Interviewer: What surface does the binder cover on this target, an ArsR family transcriptional regulator from the Microgenomates group?

Designer: A mostly helical patch, rich in leucine and bordered by polar and charged side chains. All structures and binding outcomes here are computed, not measured.

Interviewer: The target sequence is: MFISKRCNCSTKNNKCVPSRVDLQNLSDNLALLSVKSRLDLLFLLKDKAHCVCDLTEHTDMSQSLISHHISDLTAAGFVNSKREGKYVEHYLTPKGEELVNTLMTMTTETKGGEINNEK

The starting design, a 67-residue minibinder, is: SAARRLFFLLAGLDPAEEDEETRRLAERFAERMRRAPGGVLELLRAAARFVRENAEALERVMRRRRQ

This is the structural model for those sequences.
């Protein structure tokens, strides 16, 4: 029996794994974030919102590839969008901001000698 | 620690109401992150390995908490 509230076995796709959906989401999010091009986009969005055209100018990626990555990041809850004039701008959600800030802190803690408890 | 925060952020769990198994898992995660090579990519790859290696314990904890 599928997960009654949100099984997404829609077509010939074998992505529906009812017994491990929660763990799969965690694994999928980590795999998503473990791609350098996606990380580059997250860090560019840390400072300000960007449309896809802006991101194209800062990276070596095509607009279609950037749009694909932004769509994945949006689905994972790290990026959001709003219309700004004639373009759609993308920015980090609070979850995305916390993720980026936490990762930056962790790289400092693992390199900087003593581990500090921040509480 | 930041590593503990990353664990709860990725798992979607509330650290305020963690049980003992969740706490031990978060501590093991934090230790694995401290041993990872520097760099954001390497940290995330180590996190992905941790998830695969501890899949059954994580599944129990995430199902039980529903946060």

What does A2T do in the binder's first helix, where Ala2 rests on the target's Thr105?

Designer: Predicted affinity is essentially unchanged, so alanine stays. Threonine adds contacts with the target's Thr102 and Met106 and a hydrogen bond to Glu109, but extra contacts need not bring a benefit.

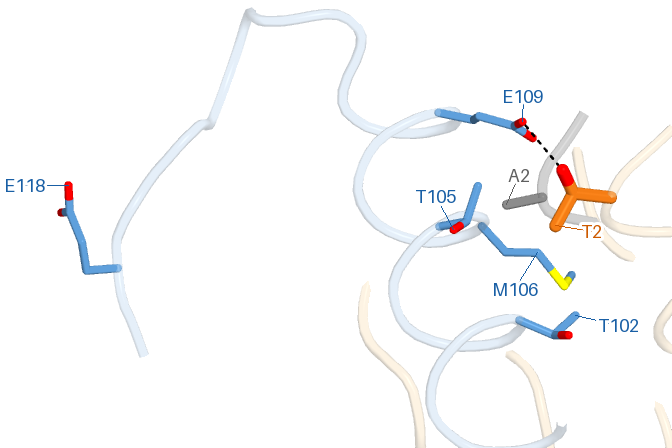
A2T beside Thr102, Thr105, Met106 and Glu109, with the old side chain gray, the new one orange and target residues blue. Only one of the repeated predictions is pictured each time, with dashes for its possible hydrogen bonds; the discussion ignores those that don't recur across predictions.

Interviewer: In the third helix, binder Ala48 touches the target's Leu30. What about A48H?

Designer: It is expected to enhance affinity, and becomes the best design so far. Histidine keeps that contact, reaches the target's Ala31 and hydrogen-bonds to Ser27. Its polar ring probably suits this partly polar, partly hydrophobic spot.

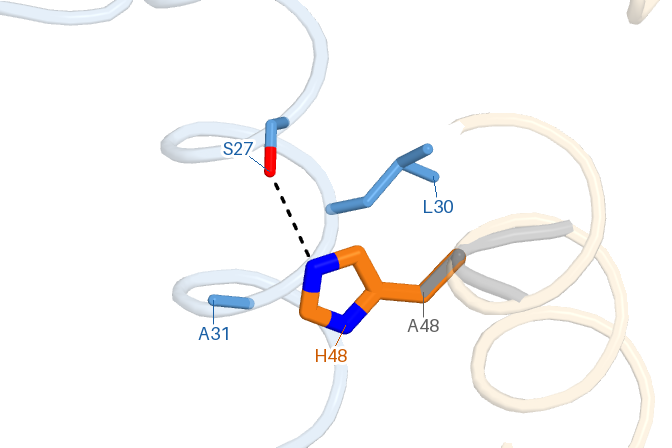
A48H with target Ser27, Leu30 and Ala31.

Interviewer: Binder Leu10 lies against the target's Leu26 and Leu30. How does L10V fare?

Designer: Predicted affinity is lower, so leucine stays. Valine touches the same pair, but being shorter and less suited to a helix, it may fit less snugly. Binder Glu59 also loses its packing against target Arg20.

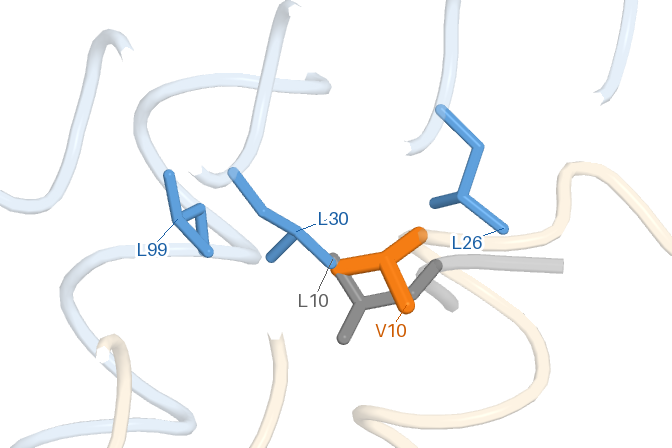
L10V with target Leu26, Leu30 and Leu99.

Interviewer: And E59L, where the binder's glutamate forms a salt bridge with the target's Arg20?

Designer: Binding is predicted to be about the same, and the change is dropped. Leucine lies against target Ser19, Arg20 and Leu23, so nonpolar contact may offset the lost charge pair.

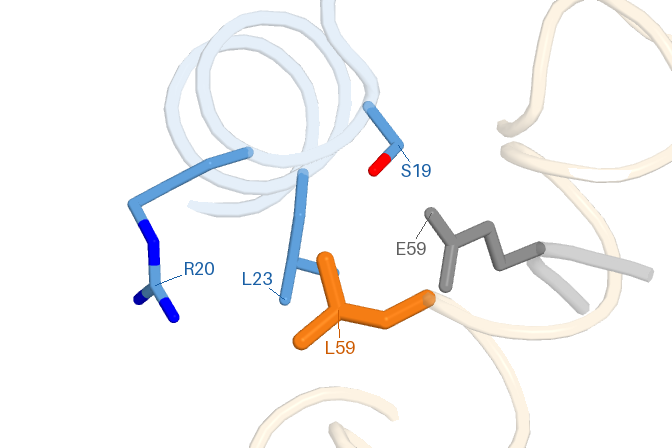
E59L with target Ser19, Arg20 and Leu23.

Interviewer: What do the residues replaced in L9H/L43I/V51M/E59Q touch, and what happens?

Designer: Binder Leu9 meets target Lys95, Glu98 and Leu99, and binder Leu43 meets target Met106. Binder Val51 covers target Leu26, Ser27 and Leu30, while Glu59 makes its salt bridge. The combination is predicted to impair binding and is discarded. Positions 9 and 43 keep their partners, and Met51 and Gln59 reach target Leu23. The salt bridge goes, however, as does binder Ala47's contact with target Leu30. No single change can be blamed.

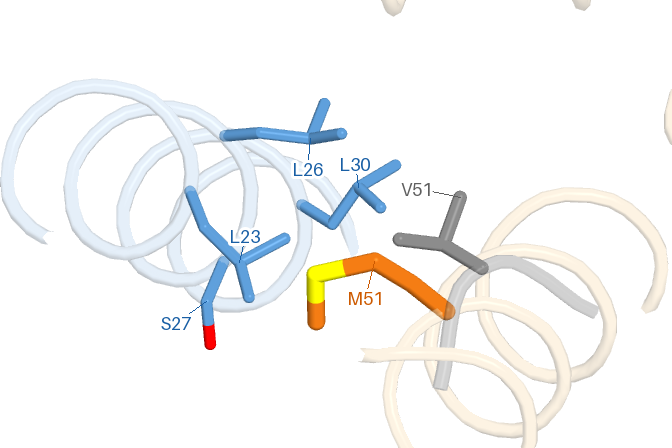
V51M with target Leu23, Leu26, Ser27 and Leu30.

Interviewer: What about L10M, back at the leucine facing target Leu26 and Leu30?

Designer: Predicted affinity holds steady, and leucine remains. Methionine keeps both contacts. Taken with valine, this suggests the site prefers a longer hydrophobic side chain that does not branch beside the backbone.

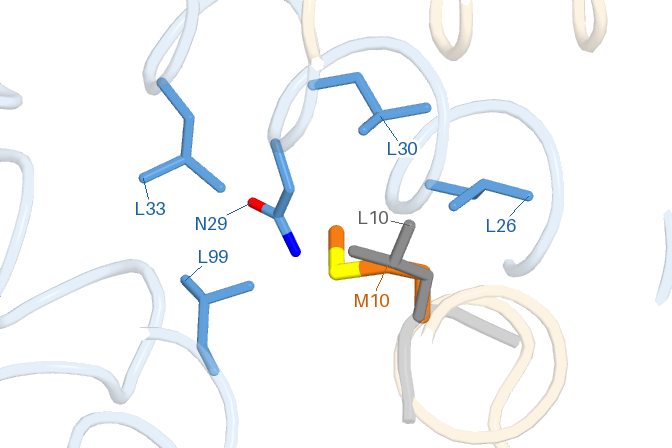
L10M with target Leu26, Asn29, Leu30, Leu33 and Leu99.

Interviewer: Suppose E59Y replaces the glutamate paired with target Arg20?

Designer: No real shift in affinity is expected, so it is not kept. Tyrosine rests on the target's Ser19 and Arg20. As with leucine, the salt bridge appears replaceable.

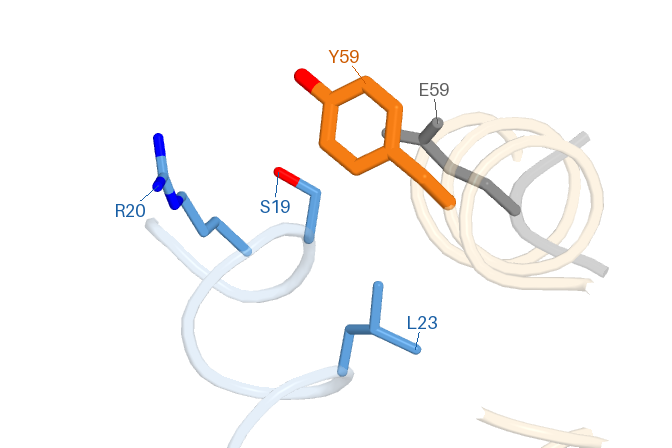
E59Y with target Ser19, Arg20 and Leu23.

Interviewer: How does L9F do, at the leucine touching target Lys95, Glu98 and Leu99?

Designer: Predicted affinity is higher, making this variant the best design so far. Phenylalanine has the same partners, so the contacts alone don't explain the gain. Its broad ring may better cover the target leucine and the nonpolar stems of the charged residues.

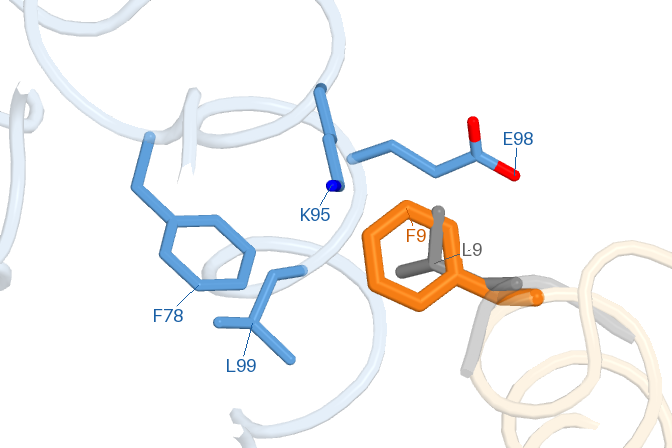
L9F with target Phe78, Lys95, Glu98 and Leu99.

Interviewer: Binder Arg63 now hydrogen-bonds to the target's Ser19. What does R63K do?

Designer: It leaves predicted affinity about level and is not adopted. Lysine makes no lasting contact with the target, which suggests that the hydrogen bond contributes little.

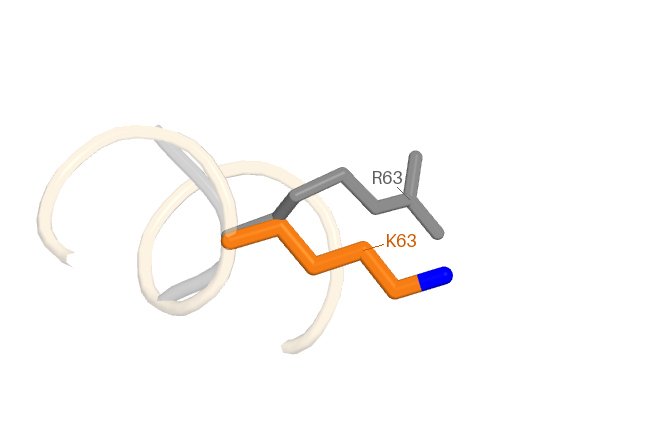
R63K, with the old binder laid onto the new pose and no target residue near enough to draw.

Interviewer: And R45A, where the binder's arginine only grazes target Ser34?

Designer: That is expected to reduce affinity, so arginine stays. Alanine grazes the same serine, and the contacts leave the loss unexplained.

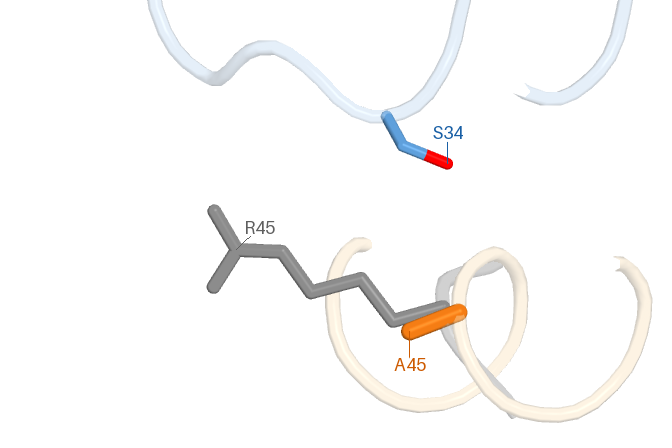
R45A with target Ser34.

Interviewer: Consider A30V/V40A/R63A. Binder Ala30 has no stable target contact, Val40 touches target Leu39, Phe43 and Leu103, and binder Arg63 bonds to target Ser19.

Designer: Together they are predicted to improve binding, and all three are carried forward. Ala40 keeps target Phe43 and Leu103 but loses Leu39, while binder Val30 and Ala63 have no steady partners there. Better helix formation or internal packing might contribute, but the contacts offer no explanation and no change is isolated.

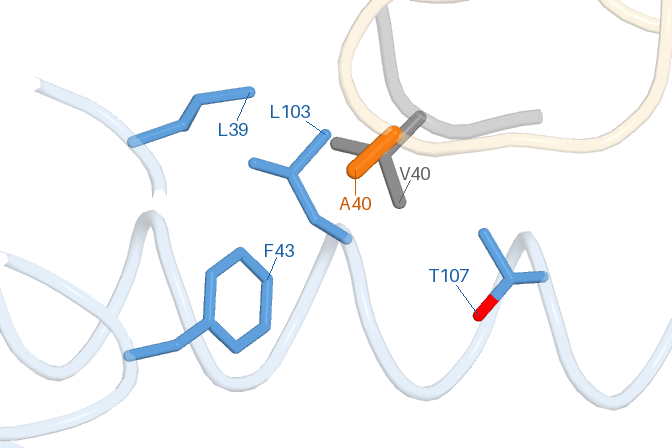
V40A with target Leu39, Phe43, Leu103 and Thr107.

Interviewer: What of A26R, in the binder's second helix, where alanine makes no lasting target contact?

Designer: Predicted affinity hardly moves, and the variant is set aside. Arginine does not engage the target either, which probably explains why.

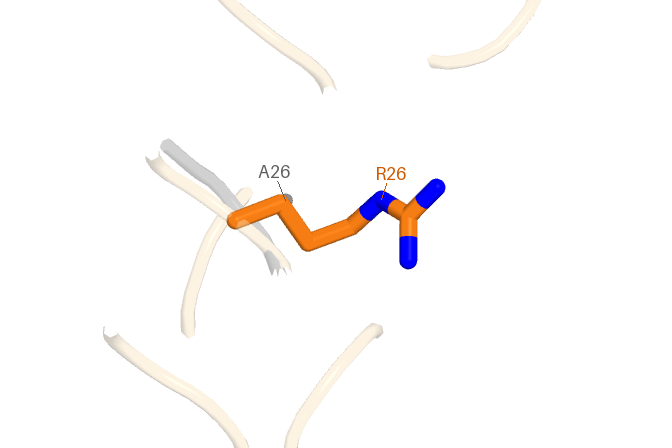
A26R, with no target residue near enough to draw.

Interviewer: How about A11V/A26R/E59A/R66H?

Designer: Binder Ala11 brushes target Val21, and binder Ala26 is off the interface. Glu59 now lies on target Leu23, while binder Arg66 presses against target Arg20, another positive charge. This variant is expected to enhance affinity and becomes the best design so far.

His66 touches target Pro18 and Ser19 and hydrogen-bonds to Asp22, which also gains a salt bridge from binder Arg65. Ala59 meets target Arg20 and makes a backbone hydrogen bond to Ser19. Binder His48 gains contacts with target Ser27, while binder Val11 and Arg26 have no steady target partners. Relief of charge repulsion is a plausible reason, though the credit belongs to the set.

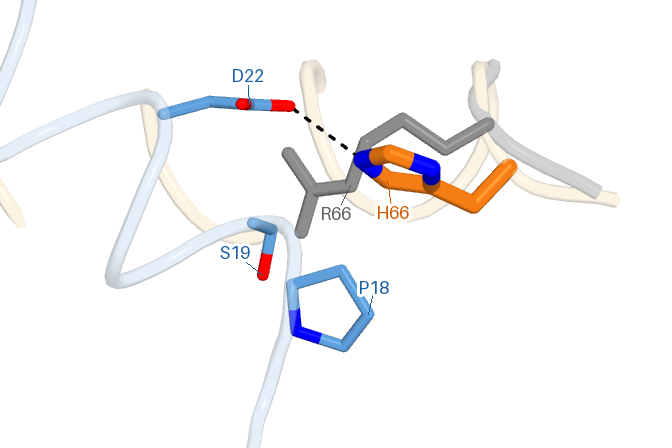
R66H with target Pro18, Ser19 and Asp22, the old binder laid onto the new pose.

Interviewer: Binder Ala2 now touches target Thr105 and Met106. What happens with A2V?

Designer: Affinity is predicted to be similar, so alanine remains. Valine also reaches the target's Thr102, but as with threonine, a little more bulk seems to add nothing here.

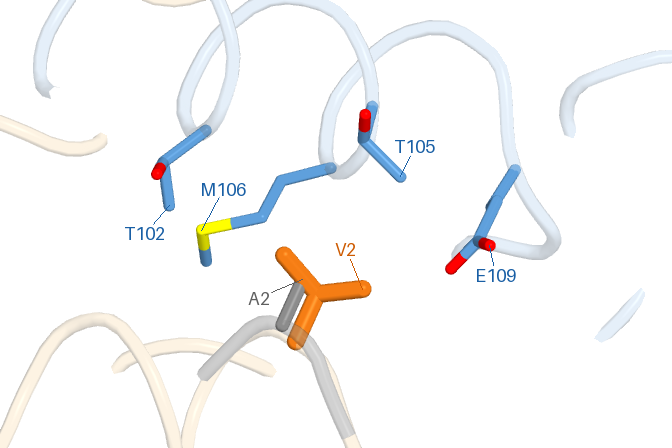
A2V with target Thr102, Thr105, Met106 and Glu109.

Interviewer: And L43H, at the leucine resting on target Met106?

Designer: Little changes in predicted affinity, and leucine is retained. Histidine keeps that contact, although binder His48 loses its hydrogen bond to the backbone of target Ser27. Position 43 may be exposed enough to accept a polar ring.

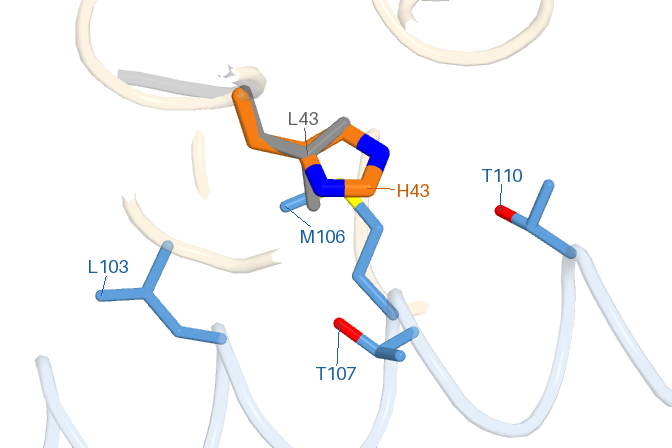
L43H with target Leu103, Met106, Thr107 and Thr110.

Interviewer: Binder His48 hydrogen-bonds to target Ser27 and touches Leu30 and Ala31. What does H48P do?

Designer: Predicted affinity is far lower, so histidine stays. The binder can no longer be placed reliably on the target, leaving no contacts to interpret. Proline lacks the backbone hydrogen a helix needs, and probably distorts this one as well as removing histidine's bonds.

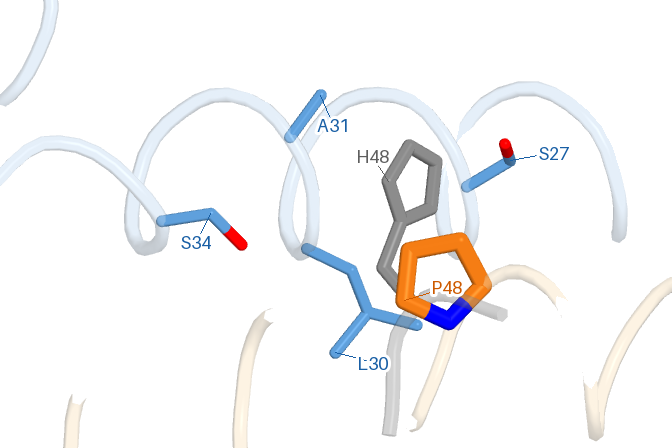
H48P with target Ser27, Leu30, Ala31 and Ser34.

Interviewer: What about A3G/L6H/L44F/A55E?

Designer: Binder Ala3 and Ala55 skim target Met106 and Leu23, respectively. Binder Leu6 lies on target Thr102 and Met106, and binder Leu44 sits among target Leu33, Leu39 and Leu103. The variant is predicted to impair binding severely and is discarded.

His6 keeps its partners and adds target Glu109, plus hydrogen bonds to Thr105 and the Met106 backbone. Phe44 adds target Leu30, Glu55 rests on target Leu23, and Gly3 skims target Glu109. Binder Ala2 loses its former partners. Glycine may loosen the helix, phenylalanine may crowd its pocket, and polar groups may sit poorly on hydrophobic surface, but these effects cannot be separated.

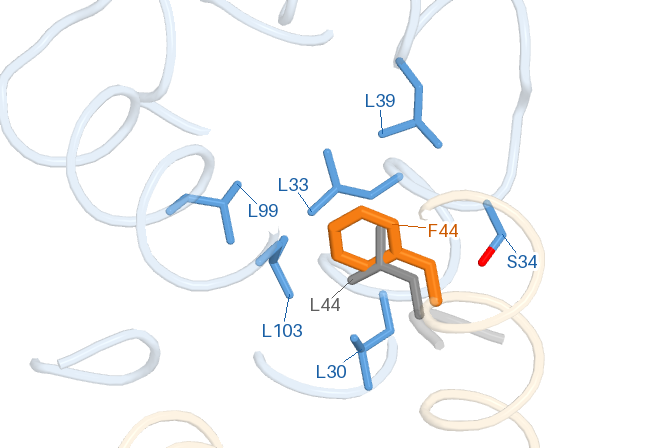
L44F with target Leu30, Leu33, Leu39 and Leu103.

Interviewer: Which design is best overall?

Designer: The one carrying L9F/A11V/A26R/A30V/V40A/A48H/E59A/R63A/R66H. Its predicted affinity is far higher than the starting design's, and its interface is modelled with confidence.

Its sequence is: SAARRLFFFLVGLDPAEEDEETRRLRERFVERMRRAPGGALELLRAAHRFVRENAEALARVMARRHQ

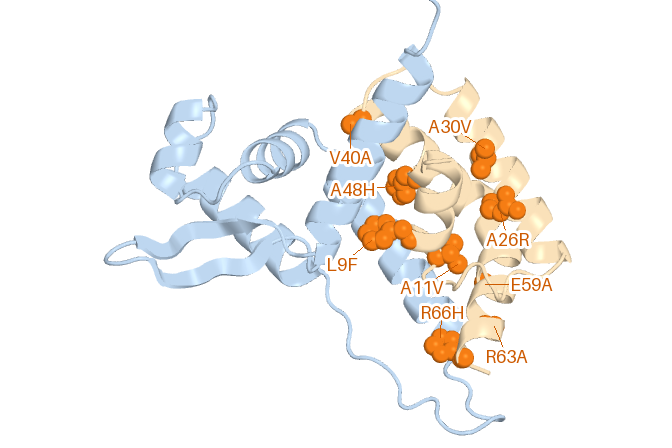
The whole final complex, with the target pale blue, the binder pale orange and side chains that differ from the start as orange spheres.

Interviewer: So what does this target want from a binder?

Designer: The predictions favor a hydrophobic face on intact helices. Binder Leu10, Leu41, Leu44, Ala47 and Val51 cover the target's leucine-rich patch, with binder Leu6 on target Met106. The clearest preferences are phenylalanine at binder position 9, histidine at 48 to bond with target Ser27, leucine or methionine at 10, and arginine over alanine at 45.

Near the target's Arg20 and Asp22, they favor polar partners without like charges pressed together, though that evidence comes from combined changes, as does the case for a small residue at binder position 40. Positions 2, 43, 59 and 63 tolerate some variety. The things to avoid are proline at 48, valine at 10 and, less certainly, added bulk at 44 together with polar groups at 6 and 55.